The binder covers a largely helical, hydrophobic face of the target, bordered by short strands, loops and charged side chains. The target is a KilA-N DNA-binding domain-containing protein from unclassified Candidatus Omnitrophota, possibly just one domain of it.

Target sequence: MKNRIPQERGKPRTYVIRGQEVMLDRDLAKFYGVSLGVFNTRINRHIDRFPADFMFQLTEEELEYLKRWEPALNKLKFNEKPCVFAEAGLLMLSSILKSKKAVQVSIGIIRVLFKTHK

Starting minibinder, 82 residues in four helices: MEEEEFYKMDEKLIKLLNEGDIEAFLDSFERWVRAYIEYRRARLSSEEWRELFRAMVRLIERLAEGEGDESELEEFLKRFRR

Backbone model:
Amino acid sequence: MKNRIPQERGKPRTYVIRGQEVMLDRDLAKFYGVSLGVFNTRINRHIDRFPADFMFQLTEEELEYLKRWEPALNKLKFNEKPCVFAEAGLLMLSSILKSKKAVQVSIGIIRVLFKTHK
Amino acid sequence: MEEEEFYKMDEKLIKLLNEGDIEAFLDSFERWVRAYIEYRRARLSSEEWRELFRAMVRLIERLAEGEGDESELEEFLKRFRR
């Protein structure tokens, strides 16, 4: 397994699962300033926008692997399995969260891409 | 999808932002994301996809925390503008 967690302060926590670099749902909820409950409600409302190559739920084996790198996951409730977001899912996620931070992120992405395409 | 058509969607997104129609902006942004992913699947290697991912993760983290550092993603996209 080539899964390395960034150890530097201020670096995002990413993992490699199934050959894809991904982020955890709870980390994304934190960055967008929403509760995990609100986060999951938004995802479920728009579940058709998240095929398996955008977002997937970890298997038990995958979760046990990640607990070696992220000890906070040892406190998950029975049968609670996080979802992870790959690159395309991360982009799609920015379009469905309605928080101030999510709107700022969406605007930031567009501004960067317009600057680079001119 | 043609490259010219893809870039014209960016102009629509900016227009919607200027009009203050955030709901329409977010809906149009979702369609842009789908087109962008389809366009890029044929052009980027696995390593380039990972580099794009990391740049977007840093952008999301910094903007969501109130820090505006878009330079890393901007430089990446300049390399793949063709």
């Amino acid at each position: 397994m080539k899964n390395r967690i960034p150890q530097e302060r201020g670096k995002p926590r990413t993992y490699v699962i199934r050959g894809q670099e991904v982020m955890l749902d709870r980390d994304l909820a934190k960055f967008y300033g929403v509760s995990l409950g609100v986060f999951n409600t938004r995802i479920n409302r728009h579940i058709d926008r998240f095929p398996a190559d955008f977002m997937f739920q970890l298997t038990e084996e995958e979760l046990e692997y990640l607990k070696r790198w992220e000890p906070a996951l040892n406190k998950l409730k029975f049968n609670e399995k996080p979802c992870v977001f790959a690159e395309a899912g991360l982009l799609m996620l920015s379009s469905i969260l309605k928080s101030k931070k999510a709107v700022q992120v969406s605007i930031g992405i567009i501004r960067v891409l317009f600057k680079t395409h001119k | 999808m043609e490259e010219e058509e893809f870039y014209k969607m960016d102009e629509k997104l900016i227009k919607l932002l200027n009009e203050g129609d955030i709901e329409a902006f977010l809906d149009s942004f979702e369609r842009w994301v789908r087109a962008y992913i389809e366009y890029r699947r044929a052009r980027l290697s696995s390593e380039e996809w990972r580099e794009l991912f990391r740049a977007m993760v840093r952008l999301i983290e910094r903007l969501a925390e109130g820090e505006g550092d878009e330079s890393e993603l901007e430089e990446f996209l300049k390399r793949f503008r063709r």

All structures and binding outcomes here come from prediction, not experiment. Each candidate is made from, and compared with, the best design so far, called the template. Swapped residues always belong to the binder, and the residues they touch belong to the target.

## Candidate 1

Leu26 to Tyr and Arg34 to Tyr both fall in helix 2, where Leu26 rests on Ser95 and Arg34 only grazes Asp48, Arg49 and Met92. The pair is predicted to be neutral. Tyr26 adds Lys98 and Tyr34 finds Phe54, but small losses elsewhere may offset them. The template stays.

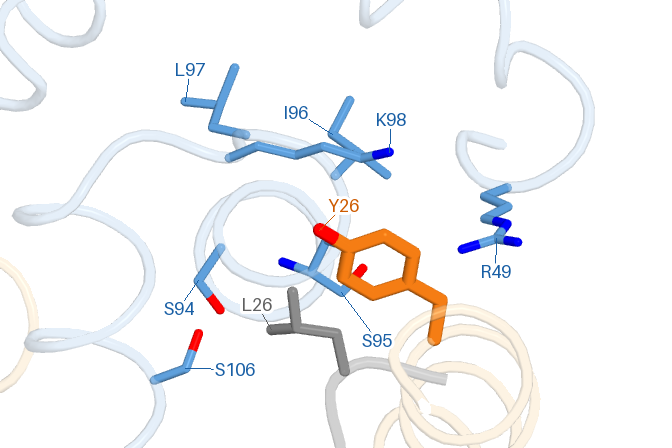
Leu26 to Tyr near Ser95 and Lys98, with the old side chain gray, the new one orange and target residues blue. Here and below, any dashes link polar atoms that lie close in one sampled model; some don't hold up in repeat predictions, and the text doesn't count them.

## Candidate 2

The swaps are Tyr7 to Thr, Leu26 to Glu, Glu30 to Leu and Ile60 to Ala. Tyr7 hydrogen-bonds to His117, Leu26 meets Ser95, Glu30 lies against Arg49 and Met92, and Ile60 sits among Tyr32, Leu90 and Val105. The set is expected to hurt, and yields no reliable placement. Shrinking Ile60 could leave a hydrophobic cavity, though any of the four may be responsible.

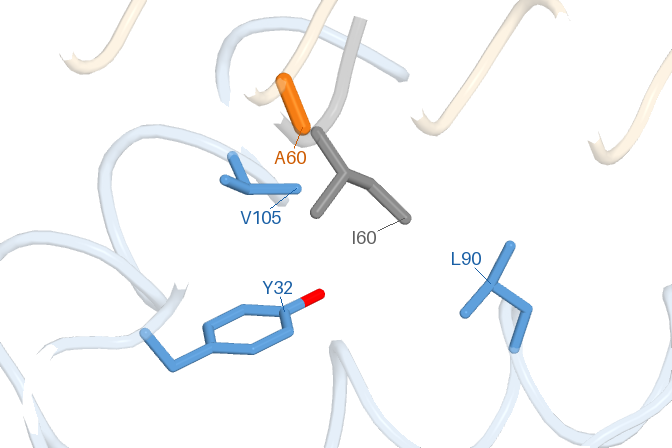
Ile60 to Ala, laid onto the template's pose, with Tyr32, Leu90 and Val105.

## Candidate 3

Glu30 to Ile, beside Arg49 and Met92, comes with Leu59 to Val, beside Ile109. The prediction is deleterious, and the binding geometry becomes uncertain. Both new residues are beta-branched and less suited to helices, one possible cost.

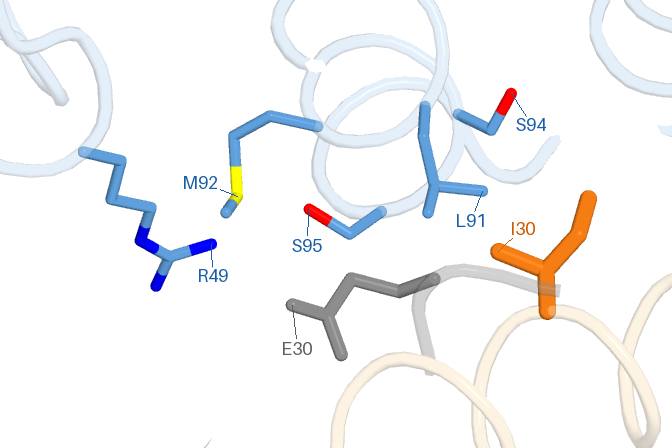
Glu30 to Ile near Arg49 and Met92.

## Candidate 4

Ile14 to Glu replaces a helix 1 side chain lying on Ile110. This is predicted to be neutral. Glu14 touches Phe114 and forms a salt bridge with Lys118, apparently an even trade for the hydrophobic contact. The template keeps Ile14.

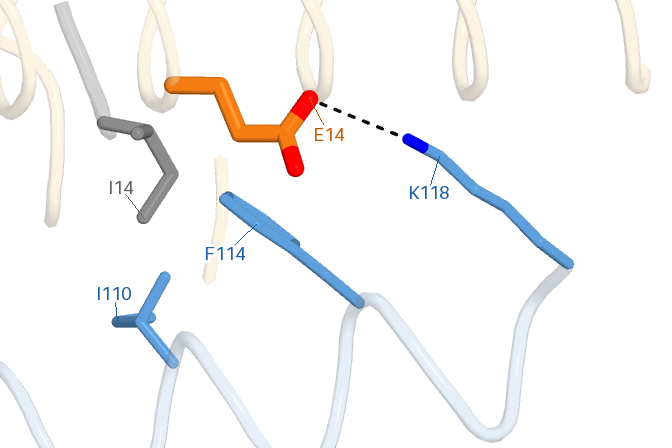
Ile14 to Glu with Ile110, Phe114 and Lys118.

## Candidate 5

Glu30 to Ile joins Arg54 to Tyr, Ala64 to Leu and Leu77 to Phe. Glu30 touches Arg49 and Met92, Arg54 pairs with Glu21, Ala64 meets Lys101, and Leu77 contacts Leu113 and Thr116. Together they are expected to hurt. The model offers no dependable complex, and although tyrosine cannot keep the Glu21 salt bridge, the cause is unresolved.

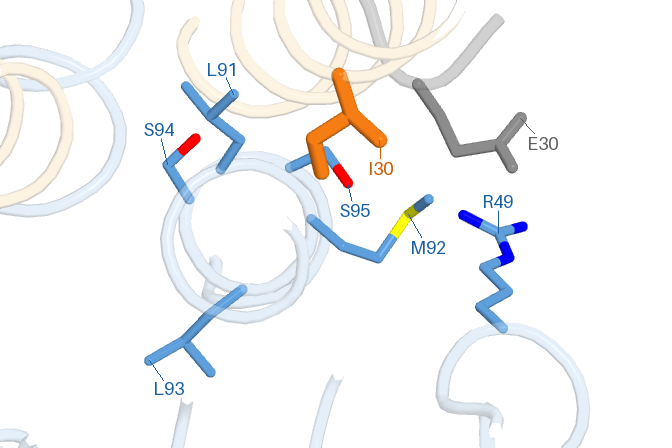
Glu30 to Ile, laid onto the template's pose, near Arg49 and Met92.

## Candidate 6

Leu26 to Arg, alone, changes the residue over Ser95. No change in binding is predicted. Arg26 keeps Ser95 and reaches Lys98, where the added contact may be cancelled by repulsion between like charges. Leu26 stays.

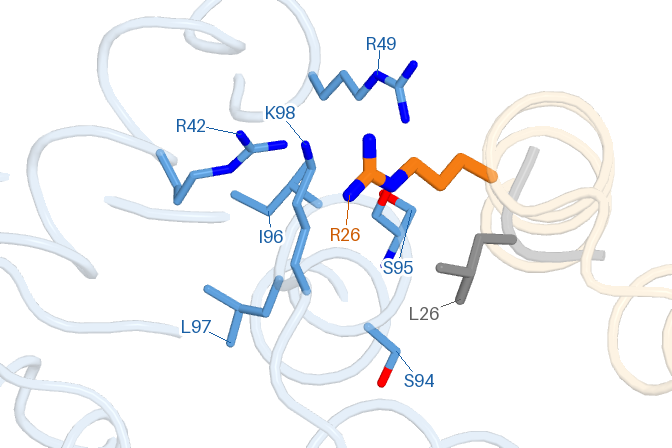
Leu26 to Arg near Ser95 and Lys98.

## Candidate 7

Leu13 to Val shortens a helix 1 residue that leans on Ile110. The swap is predicted to be neutral and is not kept. Val13 hardly reaches Ile110, suggesting that this contact carries little weight here.

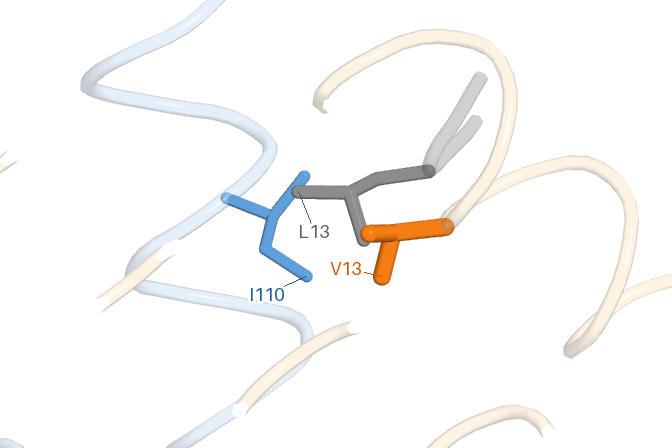
Leu13 to Val beside Ile110.

## Candidate 8

Glu30 to Tyr alters the side chain against Arg49 and Met92. It is predicted to be beneficial, and this candidate becomes the template. Tyr30 retains both partners and extends to Pro51 and Phe54, while the binder's Arg34 gains a salt bridge with the target's Asp53. A broad ring probably covers this mostly nonpolar patch better than a carboxylate does.

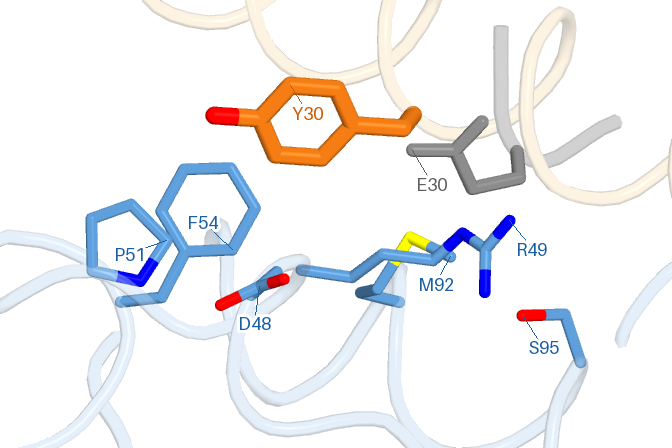
Glu30 to Tyr with Arg49, Pro51, Phe54 and Met92.

## Candidate 9

This candidate combines Phe25 to Glu, Tyr30 to Phe, Phe53 to Asp and Ala64 to Leu. Phe25 touches Ser95, Tyr30 covers the patch around Phe54, and Ala64 meets Lys101. The binder's Phe53 nestles among Thr14, Glu21, Val22, Ala86, Glu87 and Leu90. The combination is predicted to be strongly deleterious, with no credible docking. Aspartate in place of a ring, between the target's Glu21 and Glu87, is the likeliest problem, but it is not tested alone.

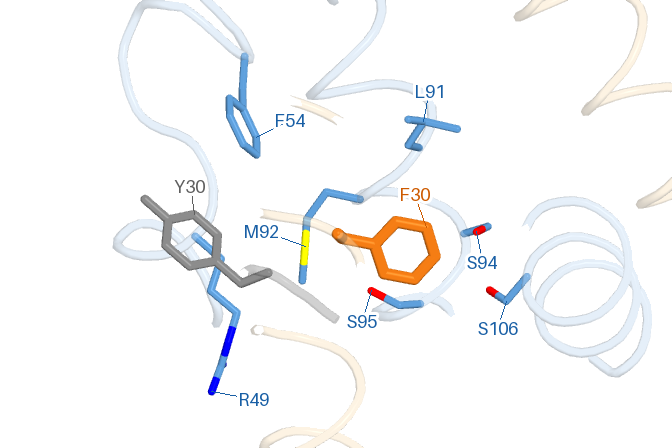
Tyr30 to Phe, laid onto the template's pose, near Arg49, Phe54 and Met92.

## Candidate 10

Phe25 to Met changes a contact with Ser95, and Arg50 to Tyr changes a residue that skims Val16, Gly19 and Glu21. The pair is expected to hurt. The binder's position is no longer well defined, and such modest original contacts do not explain why.

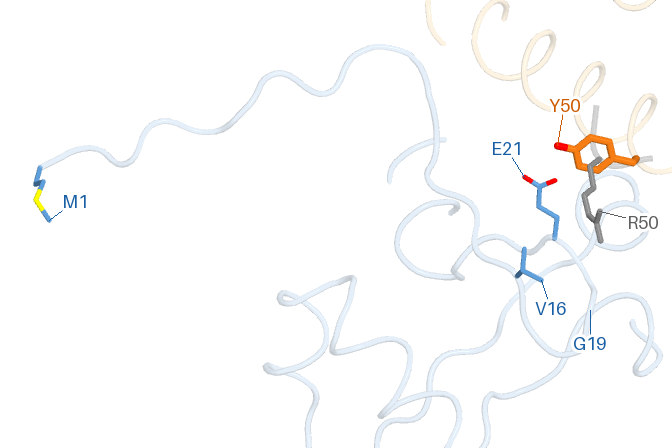
Arg50 to Tyr near Val16, Gly19 and Glu21.

## Candidate 11

Tyr36 to Lys and Leu52 to Ala replace residues touching Leu91 and Leu113, and Glu87, respectively. A deleterious effect is predicted. Neither new side chain holds a lasting contact, and a new salt bridge from the binder's Arg40 to the target's Glu87 apparently cannot repay the lost packing.

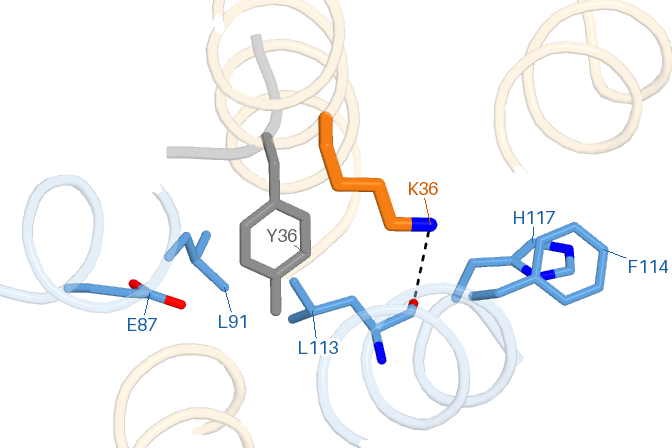
Tyr36 to Lys near Leu91 and Leu113.

## Candidate 12

Tyr7 to Ile and Glu70 to Leu change the residues against His117 and Val112. The result is predicted to be neutral, so the template stands. Ile7 moves to Phe114 and Leu70 only brushes Val112. The binder shifts, losing its Glu23 and Asp27 salt bridges to the target's Arg49, while Glu23 pairs with the target's Lys98 instead, perhaps in compensation.

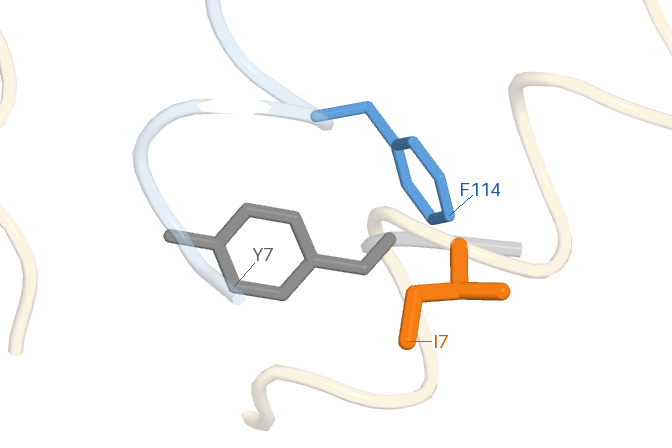
Tyr7 to Ile beside Phe114, with the old binder laid onto the new pose.

## Candidate 13

Glu11 to Asp affects a residue with no persistent partner, while Met56 to Leu affects a helix 3 residue on Leu91. The pair is expected to help, and both swaps enter the template. Asp11 remains clear of the target, whereas Leu56 touches Glu87, Leu91 and Ile109. A snugger hydrophobic fit at 56 is the natural inference, although the swaps are not separated.

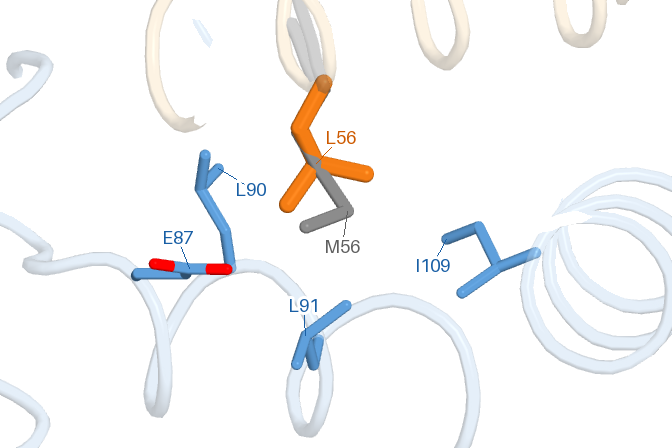
Met56 to Leu with Glu87, Leu91 and Ile109.

## Candidate 14

In helix 2, Leu26 to Ile accompanies Ile37 to Phe. Leu26 now lies on Arg49 and Ser95, and Ile37 on Glu87 and Ala88. This is predicted to be deleterious. Ile26 touches His46, Arg49 and Ile96, and Phe37 adds Leu91, but the binder's Tyr36 loses Leu91 and its Glu23 loses Arg49. The new shapes may displace useful neighbors.

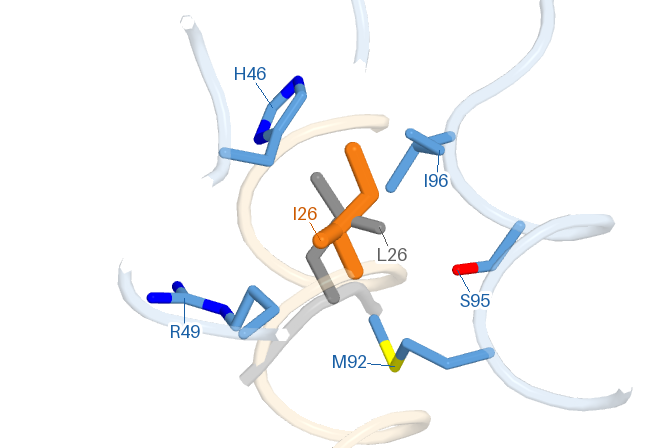
Leu26 to Ile among His46, Arg49, Ser95 and Ile96.

## Candidate 15

Tyr30 to Ser is paired with Glu70 to Lys. Tyr30 spans Arg49, Phe54 and Met92, and Glu70 touches Val112. The swaps are expected to hurt. Ser30 hydrogen-bonds to Arg49 but reaches neither hydrophobic partner, Lys70 falls away from the target, and the binder shifts. This fits the value of a large ring at 30, though Lys70 may contribute.

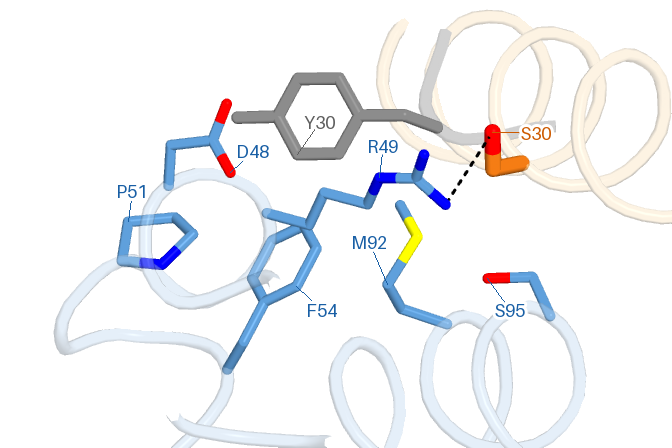
Tyr30 to Ser with Arg49, Phe54 and Met92.

## Candidate 16

The swaps are Trp32 to Ala, Glu61 to Arg, Leu73 to Lys and Leu77 to Arg. Trp32 lies against Leu113 and Phe114, Glu61 against Pro12 and Phe31, Leu73 against Val112, and Leu77 against Thr116. The set is predicted to be strongly beneficial, and all four pass into the template.

Ala32 still touches Phe114, and Lys73 still touches Val112. Arg61 keeps Phe31 and hydrogen-bonds to the Gly10 backbone, while Arg77 lies along Val112 and hydrogen-bonds to His117. The binder's Asp10 gains a backbone-to-backbone hydrogen bond with Phe114 and a contact with Lys115. Removing the tryptophan may let the target's C-terminal segment settle against helix 1, while the long basic side chains offer both packing and polar tips. No single swap can be credited.

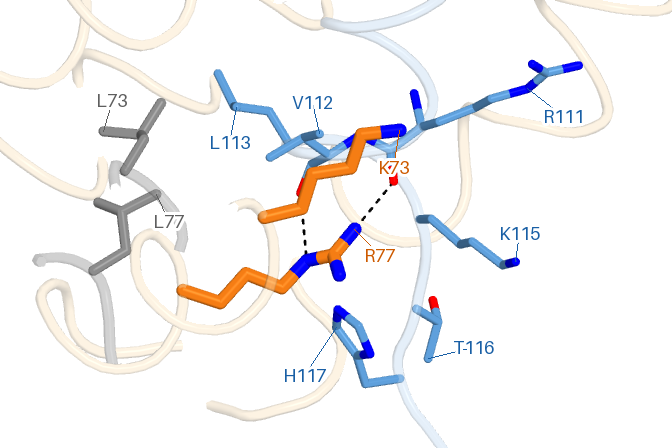
Leu77 to Arg and Leu73 to Lys near Val112, Thr116 and His117.

## Candidate 17

Glu23 to Ala and Leu26 to Gly change a salt-bridge partner of Arg49 and a residue resting on Arg49 and Ser95. They are expected to hurt badly. Ala23 makes no stable contact, Gly26 scarcely reaches its former partners, and the binder slides, losing the hold of its Asp10 and Leu13 on the target's Phe114. Lost anchoring at Arg49, perhaps with glycine loosening the helix, is a plausible cause.

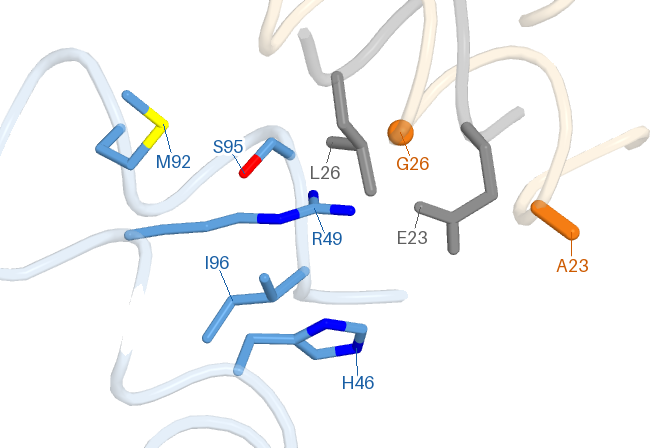
Leu26 to Gly and Glu23 to Ala near Arg49 and Ser95.

## Candidate 18

Phe29 to Met replaces a ring surrounded by Met92, Ser95, Ile109, Ile110 and Phe114. The prediction is neutral, and Phe29 stays. Met29 keeps all these partners except Ser95, which the binder's Phe25 picks up. The site seems to accept a large hydrophobe whether or not it is aromatic.

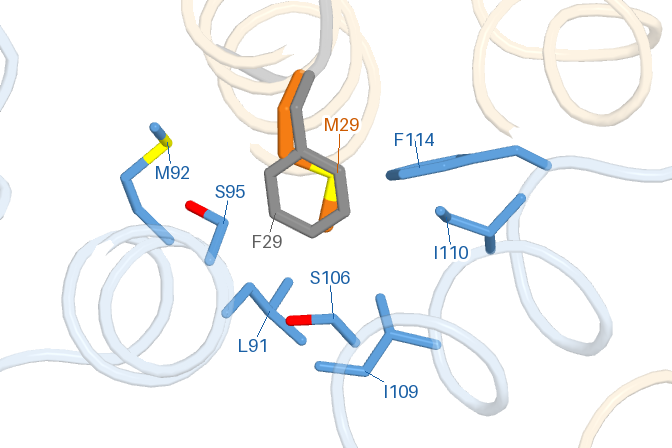
Phe29 to Met with Met92, Ser95, Ile109, Ile110 and Phe114.

## Candidate 19

Leu26 to Arg comes with Tyr39 to Ile. Leu26 touches Arg49 and Ser95, while Tyr39 has no regular target contact. The pair is predicted to be strongly deleterious. Arg26 meets only Lys98, Ile39 stays out of contact, and the binder shifts, its Asp10 and Leu13 releasing the target's Phe114. Arg26 was neutral in candidate 6, so either it suits this template less, now that position 26 adjoins the target's positive Arg49, or Ile39 disturbs the binder's fold.

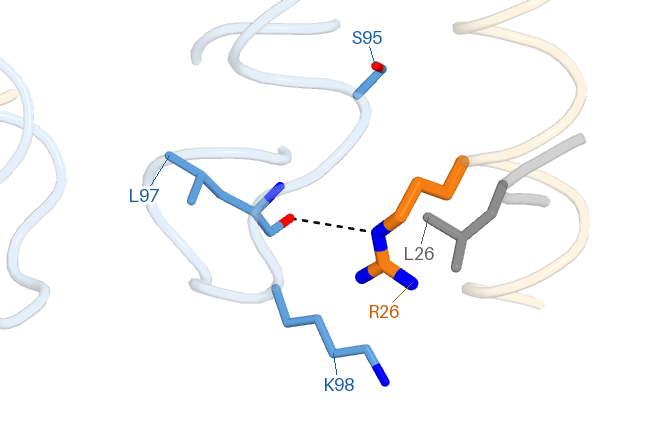
Leu26 to Arg near Ser95 and Lys98, with the old binder laid onto the new pose.

## The resulting design

Candidate 16 is the best overall, with a confidently modelled interface and a large predicted gain over the start. It carries Glu11 to Asp, Glu30 to Tyr, Trp32 to Ala, Met56 to Leu, Glu61 to Arg, Leu73 to Lys and Leu77 to Arg.

Final sequence: MEEEEFYKMDDKLIKLLNEGDIEAFLDSFYRAVRAYIEYRRARLSSEEWRELFRALVRLIRRLAEGEGDESEKEEFRKRFRR

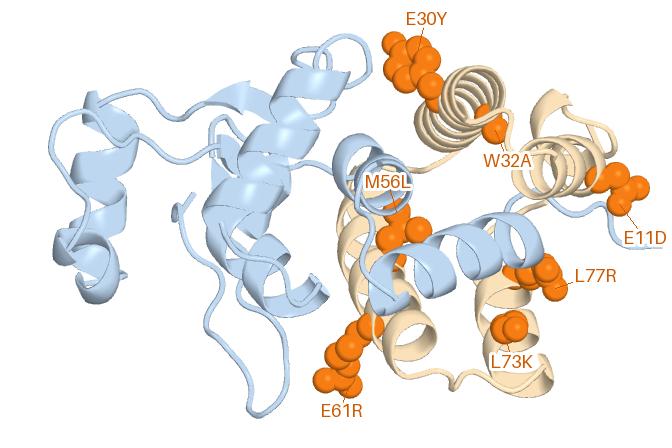
The final complex, with the target pale blue, the binder pale orange and side chains that differ from the start as orange spheres.

## What the target wants

The predictions favor a hydrophobic center supplied by helices 2 and 3. The binder's Phe29 (or methionine), Val33, Tyr36, Ile37, Leu56 and Ile60 cover the target's Leu90, Leu91, Met92, Val105, Ile109 and Ile110, and its Phe53 fills the pocket between Val22 and Leu90. The clearest single preference is tyrosine at binder position 30, over the target's Arg49, Pro51, Phe54 and Met92.

Around the rim, the favored design pairs the binder's Glu23 and Asp27 with the target's Arg49, Arg34 with Asp53, and Arg54 with Glu21. As a group, alanine at binder position 32 and long basic residues at 61, 73 and 77 are favored, along with helix 1 lying against the target's Phe114. Binder positions 13 and 14 appear more forgiving, at least in the starting design.

On evidence from combined swaps, the predictions disfavor charges at binder positions 36 and 53, small residues at 30 and 60, isoleucine at 30, and stripping the side chains at 23 and 26. Leucine remains the safest choice at 26, and the largest predicted losses from the final design coincide with helix 1 slipping off the target's Phe114.